# Editing a minibinder against an acetophenone carboxylase-like domain

The target is an acetophenone carboxylase-like C-terminal domain-containing protein from Pseudomonadota.

Target sequence: MPKGGPDPKAAAVGKQAAFMDGKNVTATVYDRAKLKAGNKVKGPAIVMEMDSTTVILPKHHGVVDKVGCILIYPDGYKAAKSNVKKRK

Starting binder sequence: SKYDPLLAFISDVMDNVDPGVEHVNMPIRFRRSDDGRWFRAIADYFPASDELRVRADPEVLDEVQEAVRDLR

A model of the two together, with the target as the first chain:
Amino acid sequence: MPKGGPDPKAAAVGKQAAFMDGKNVTATVYDRAKLKAGNKVKGPAIVMEMDSTTVILPKHHGVVDKVGCILIYPDGYKAAKSNVKKRK
Amino acid sequence: SKYDPLLAFISDVMDNVDPGVEHVNMPIRFRRSDDGRWFRAIADYFPASDELRVRADPEVLDEVQEAVRDLR
């Protein structure tokens, strides 16, 4: 997976009207093949891949990891506790 | 199972998901162990409800769905 910074703009391919979380929104559409590790995709967003789509809701964001998974978090989540080493 | 590499990857991700994550989308390329052919799968995991959804190339979809069900 190519490494990139948090800005996923290179993967953005357009906008699309969508119904998310009970309301109509304009979602940014991303091409999965152009996302890089480290990219942070802010919702509302749609990530296109093959014959499926991944939806990122408003007030959520997705972080692309080194193996290519998208980890979807609610906005405002602080990862500081995830950096604390296991004591076992 | 001939899908053990796929199942192992999915299990590892589910076991190690960051506590703040609400949804993990996993694009997976894997080798079927009995003939060495490569296939693709997409898995979606939702930690709060412990829900796992898996799709795969049409040729192996039914077998993959069965293998994933046995994992659960």
């Amino acid at each position: 997976m190519p490494k990139g910074g948090p800005d996923p703009k290179a993967a953005a391919v357009g906008k699309q009207a969508a119904f998310m979380d009970g309301k109509n929104v304009t979602a940014t559409v991303y091409d999965r093949a152009k996302l890089k590790a480290g990219n942070k995709v802010k919702g509302p967003a749609i990530v296109m891949e093959m014959d499926s789509t991944t939806v990122i809701l408003p007030k959520h964001h997705g972080v692309v990891d080194k193996v290519g998974c998208i980890l979807i978090y609610p906005d405002g989540y602080k990862a500081a506790k995830s950096n604390v080493k296991k004591r076992k | 199972s001939k899908y053990d590499p796929l199942l192992a990857f999915i299990s590892d991700v589910m076991d190690n998901v960051d506590p703040g994550v609400e949804h993990v989308n996993m694009p997976i390329r894997f080798r079927r162990s009995d003939d060495g052919r490569w296939f693709r799968a997409i898995a979606d995991y939702f930690p709060a409800s412990d829900e796992l959804r898996v799709r795969a190339d049409p040729e192996v979809l039914d077998e993959v769905q069965e293998a994933v069900r046995d994992l659960r």

Every statement about binding rests on a prediction of the interface, with structures and outcomes alike computed rather than measured.

## Round 1: valine 21 to alanine

Changing the binder's loop residue valine 21 to alanine scores below the starting design, which remains the baseline. Val21 rests against target Leu71 and Tyr73, whereas alanine reaches only Tyr73. The lost hydrophobic coverage probably outweighs new packing between binder Asp18 and target Tyr77.

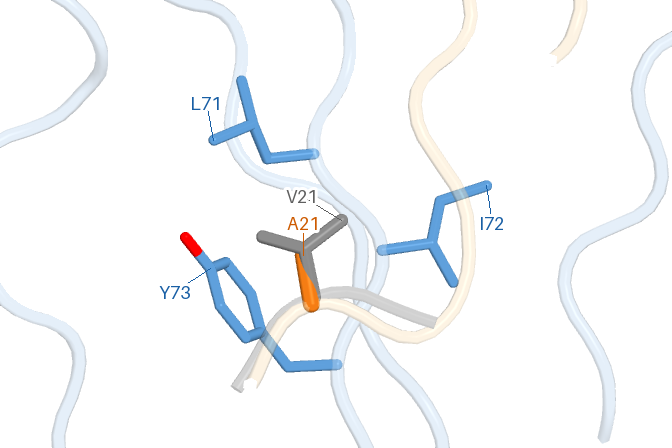
Valine 21 (gray) to alanine (orange), with target Leu71, Ile72 and Tyr73 (blue). Only one of the repeated predictions is pictured each time, with dashes for its possible hydrogen bonds; a bond that most other predictions lack is treated as absent in the text.

## Round 2: asparagine 25 to histidine

Asparagine 25 to histidine, in the binder's first strand, is predicted to weaken binding and is dropped. Asn25 hydrogen-bonds to target Arg32 and Thr54 and pairs with the backbone of Ile70. Histidine cannot be placed reliably, so a poor fit for its ring is only a guess.

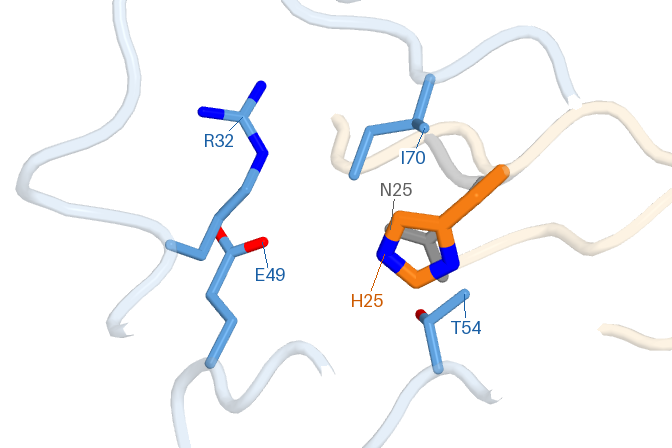
Asparagine 25 to histidine, with target Arg32, Glu49, Thr54 and Ile70.

## Round 3: arginine 40 to valine

For arginine 40 to valine, in the second strand, the predicted effect is negative, and the baseline stands. Arginine's long side chain lies against target Met50. Valine may be too short to replace it, though its modelled position is uncertain.

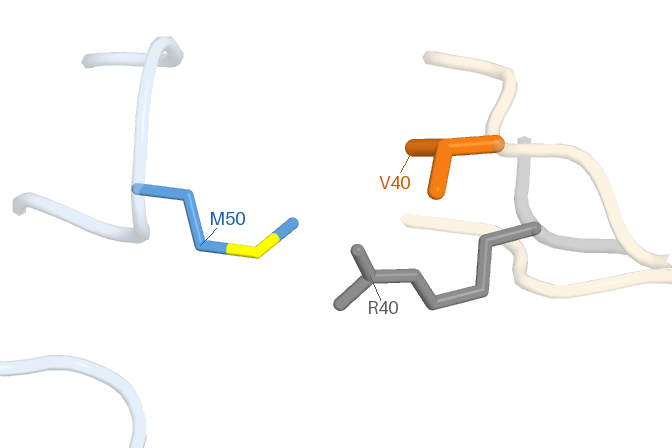
Arginine 40 to valine, with target Met50.

## Round 4: aspartate 18 to glutamine

The loop edit aspartate 18 to glutamine scores about level with the baseline and is not kept. Asp18 touches target Tyr73 and hydrogen-bonds to Tyr77. Glutamine instead hydrogen-bonds to Tyr73, apparently an even trade.

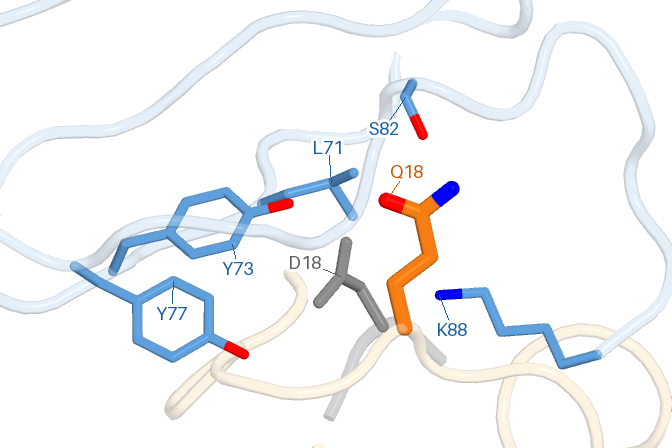
Aspartate 18 to glutamine, with target residues including Leu71, Tyr73 and Tyr77.

## Round 5: arginine 40 to leucine

Arginine 40 to leucine is predicted to impair binding, so arginine stays. Leucine gives up target Met50 and finds no stable partner, while binder Asp18 stops packing against target Tyr73. Hydrophobic character alone seems insufficient at this strand position.

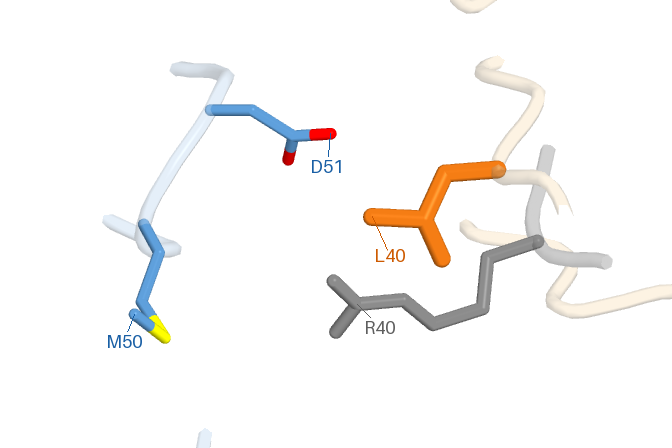
Arginine 40 to leucine, with target Met50 and Asp51.

## Round 6: arginine 40 to tyrosine

Arginine 40 to tyrosine scores below the baseline and is set aside. Tyrosine hydrogen-bonds to target Glu49, but the Met50 contact disappears, as does binder Asp18's packing against target Tyr73. Together, the three replacements suggest that arginine's flexible reach, and perhaps its charge, suit this site.

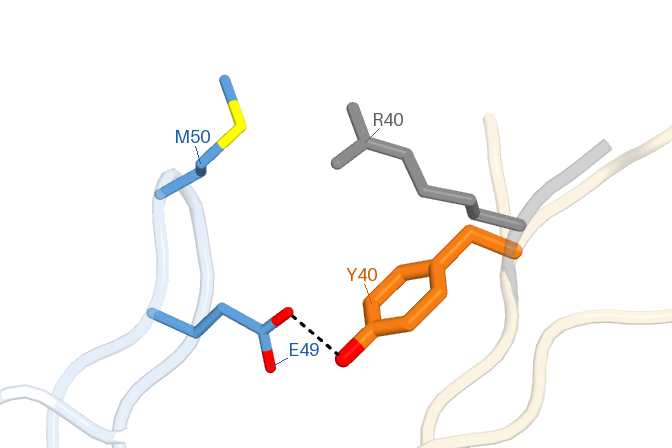
Arginine 40 to tyrosine, with target Glu49 and Met50.

## Round 7: proline 27 to serine

Proline 27 to serine, in the first strand, is predicted to strengthen binding and enters the baseline. Proline sits against target Arg32, Gly68 and Cys69; serine exchanges that packing for a hydrogen bond to Glu49. Binder Asn25 adds a backbone hydrogen bond to target Arg32, although binder Asp18 loses its packing against target Tyr73. A small hydroxyl group plausibly suits this charged patch better than proline's ring.

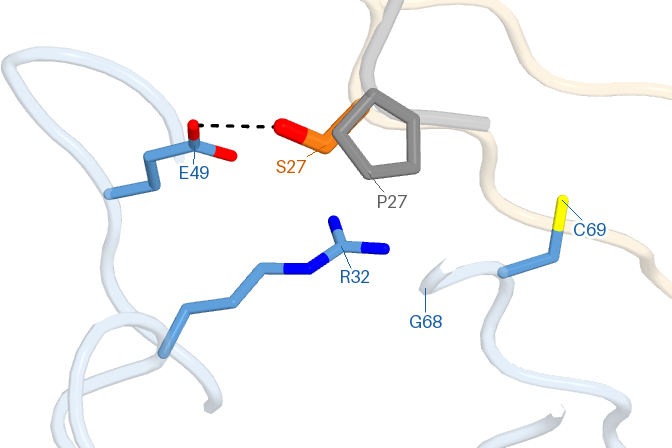
Proline 27 to serine, with target Arg32, Glu49, Gly68 and Cys69.

## Round 8: aspartate 44 to asparagine

With aspartate 44 to asparagine, in the second strand, the design scores above the baseline and replaces it. Aspartate has no lasting target contact, and asparagine only grazes target Thr54. Elsewhere, binder Val13 meets target Cys69, binder Ile42 meets target Glu49, and binder Ser27 pairs backbones with target Gly68. Removing a negative charge may ease the approach to Glu49, but Asn44's own contact explains little.

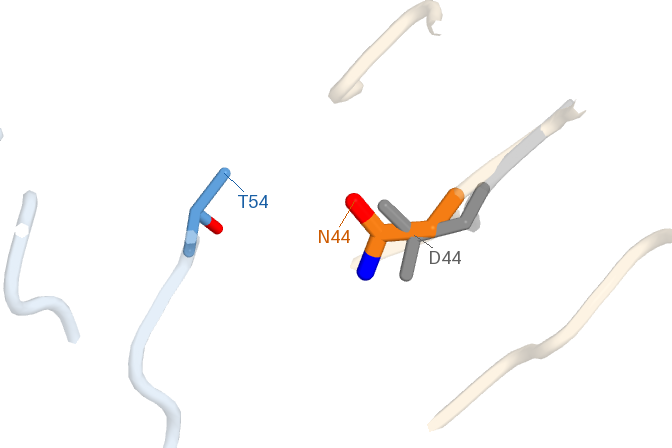
Aspartate 44 to asparagine, with target Thr54.

## Round 9: histidine 23 to serine

Histidine 23 to serine, in the first strand, scores far below the baseline and is discarded. The backbone hydrogen bond to target Ile72 survives, but packing against that residue vanishes. Binder Ser27 and Ile42 also lose their respective contacts with target Gly68 and Glu49, suggesting that bulk here helps seat the wider interface.

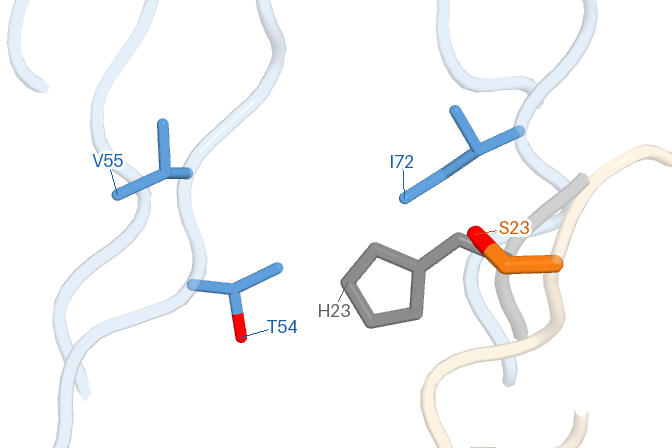
Histidine 23 to serine, with target Thr54, Val55 and Ile72.

## Round 10: phenylalanine 9 to leucine

In the first helix, phenylalanine 9 to leucine has a negative predicted effect, leaving the baseline unchanged. The aromatic ring covers target Val67 and Cys69, while leucine holds neither, probably for lack of reach. The backbone bond between binder Ser27 and target Gly68 also goes.

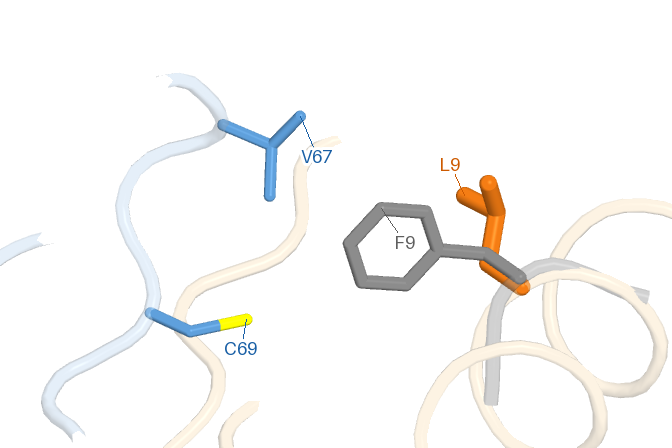
Phenylalanine 9 to leucine, with target Val67 and Cys69.

## Round 11: isoleucine 42 to valine

Isoleucine 42 to valine, in the second strand, is predicted to improve binding and is carried forward. Valine retains isoleucine's contacts with target Glu49 and Met50 and adds Ser52. Binder Asn25 and Ser27 gain packing against target Ile70 and Arg32, respectively. Trimming one carbon may let the surfaces settle closer, although binder Phe9 loses target Val67 and Asn25 loses its backbone bond to Arg32.

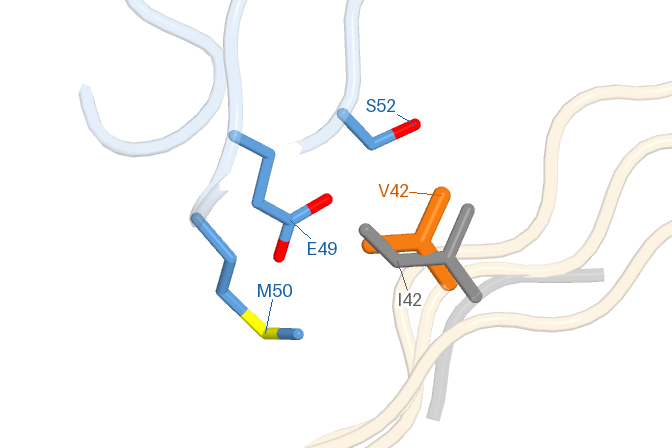
Isoleucine 42 to valine, with target Glu49, Met50 and Ser52.

## Round 12: asparagine 25 to alanine

Asparagine 25 to alanine is predicted to weaken binding and is not adopted. Alanine preserves the strand's backbone bond to target Ile70 and still touches Thr54, but loses the hydrogen bonds to Arg32 and Thr54 and the packing against Ile70. The amide's contacts likely matter more than binder Phe9 regaining target Val67.

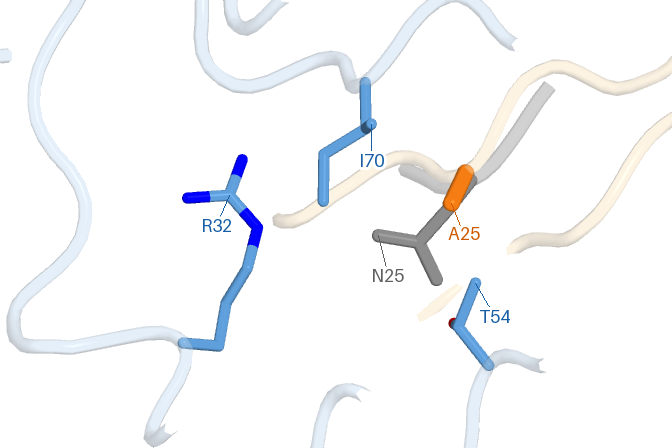
Asparagine 25 to alanine, with target Arg32, Thr54 and Ile70.

## Round 13: histidine 23 to glutamine

Histidine 23 to glutamine leaves predicted binding essentially unchanged, and histidine stays. Glutamine keeps both the backbone bond and the packing with target Ile72, while binder Asn25 recovers its backbone bond to target Arg32. The ring appears dispensable if a similarly sized polar side chain takes its place.

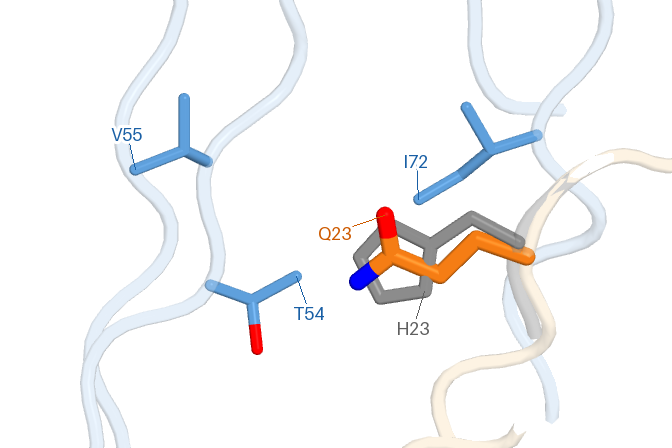
Histidine 23 to glutamine, with target Thr54, Val55 and Ile72.

## Round 14: valine 21 to alanine

On the current baseline, valine 21 to alanine is predicted to impair binding and is rejected. As in round 1, alanine keeps target Tyr73 but loses Leu71. Binder Asn25 also loses packing against target Ile70, and new contacts between binder Asp18 and target Tyr73 apparently cannot compensate.

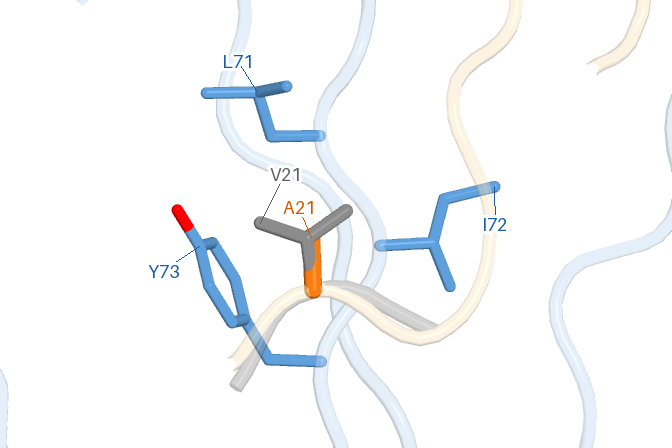
Valine 21 to alanine, with target Leu71, Ile72 and Tyr73.

## Round 15: alanine 41 to leucine

For alanine 41 to leucine, in the second strand, the predicted effect is strongly negative, so alanine remains. Alanine just brushes target Met50, and leucine has no persistent target contact. Binder Val42 loses target Ser52, while binder Phe9 gains target Val67. These small shifts do not explain so large a drop; the added bulk might disturb the binder's own fold.

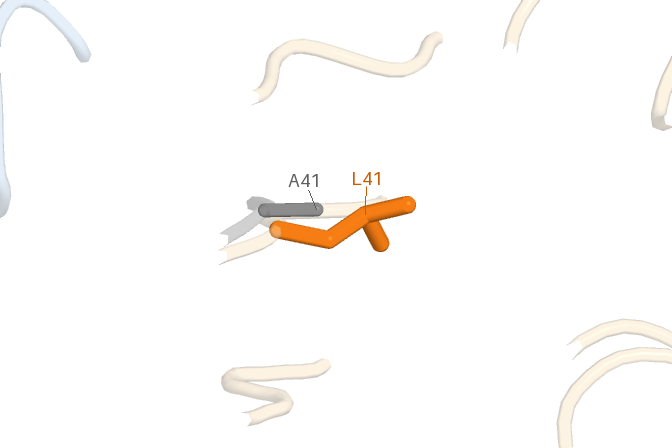
Alanine 41 to leucine, with no target residue near enough to show.

## Round 16: histidine 23 to tyrosine

Histidine 23 to tyrosine scores far below the baseline and is not retained. Tyrosine keeps both contacts with target Ile72 and adds a hydrogen bond to the backbone of Val55. Binder Phe9 and Asp18 gain contacts too, but binder Val13, Glu22 and Asn25 lose packing against target Cys69, Pro74 and Ile70, respectively. The larger ring may gain its bond by displacing the rest of the interface.

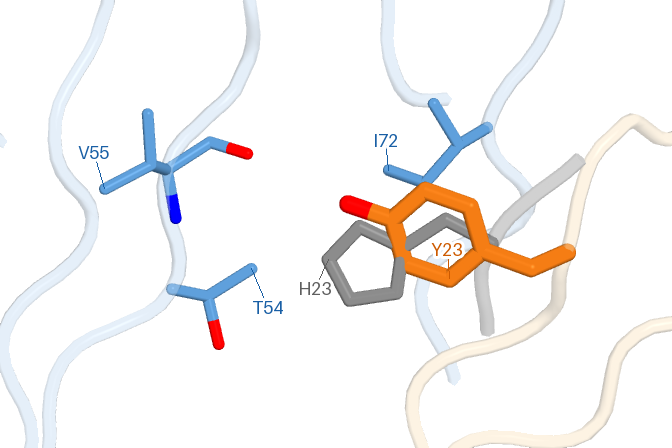
Histidine 23 to tyrosine, with target Thr54, Val55 and Ile72.

## The resulting design

The best design is the baseline from round 11, combining proline 27 to serine, aspartate 44 to asparagine and isoleucine 42 to valine. It scores far above the start, and its interface is predicted with confidence.

Final binder sequence: SKYDPLLAFISDVMDNVDPGVEHVNMSIRFRRSDDGRWFRAVANYFPASDELRVRADPEVLDEVQEAVRDLR

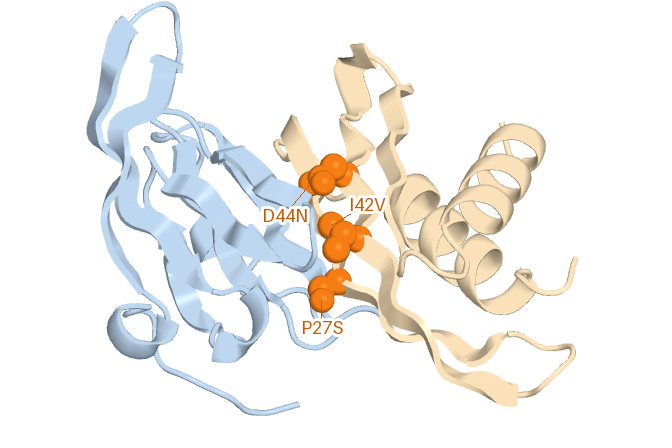
The final complex, with the target pale blue, the binder pale orange and the side chains that differ from the start as orange spheres.

## What this target wants from a binder

The predictions favor a binder strand that pairs with the backbone of target Gly68, Ile70 and Ile72. Along it, they prefer a medium-sized histidine or glutamine at 23, asparagine at 25 to bond with target Arg32 and Thr54, and serine at 27 facing target Glu49.

Around that strand, they favor hydrophobic packing from binder Phe9 onto target Cys69, and from binder Val21 onto target Leu71 and Tyr73. The binder's second strand does best with a long arginine at 40 against target Met50, a small alanine at 41, a compact valine at 42 and neutral asparagine at 44.

The largest predicted penalties come from serine or tyrosine at 23 and leucine at 41. Smaller side chains at 9, 21 and 25 are also disfavored, as are histidine at 25 and every replacement tried at 40. An added hydrogen bond does not guarantee better predicted binding, so it needs weighing against the packing it displaces.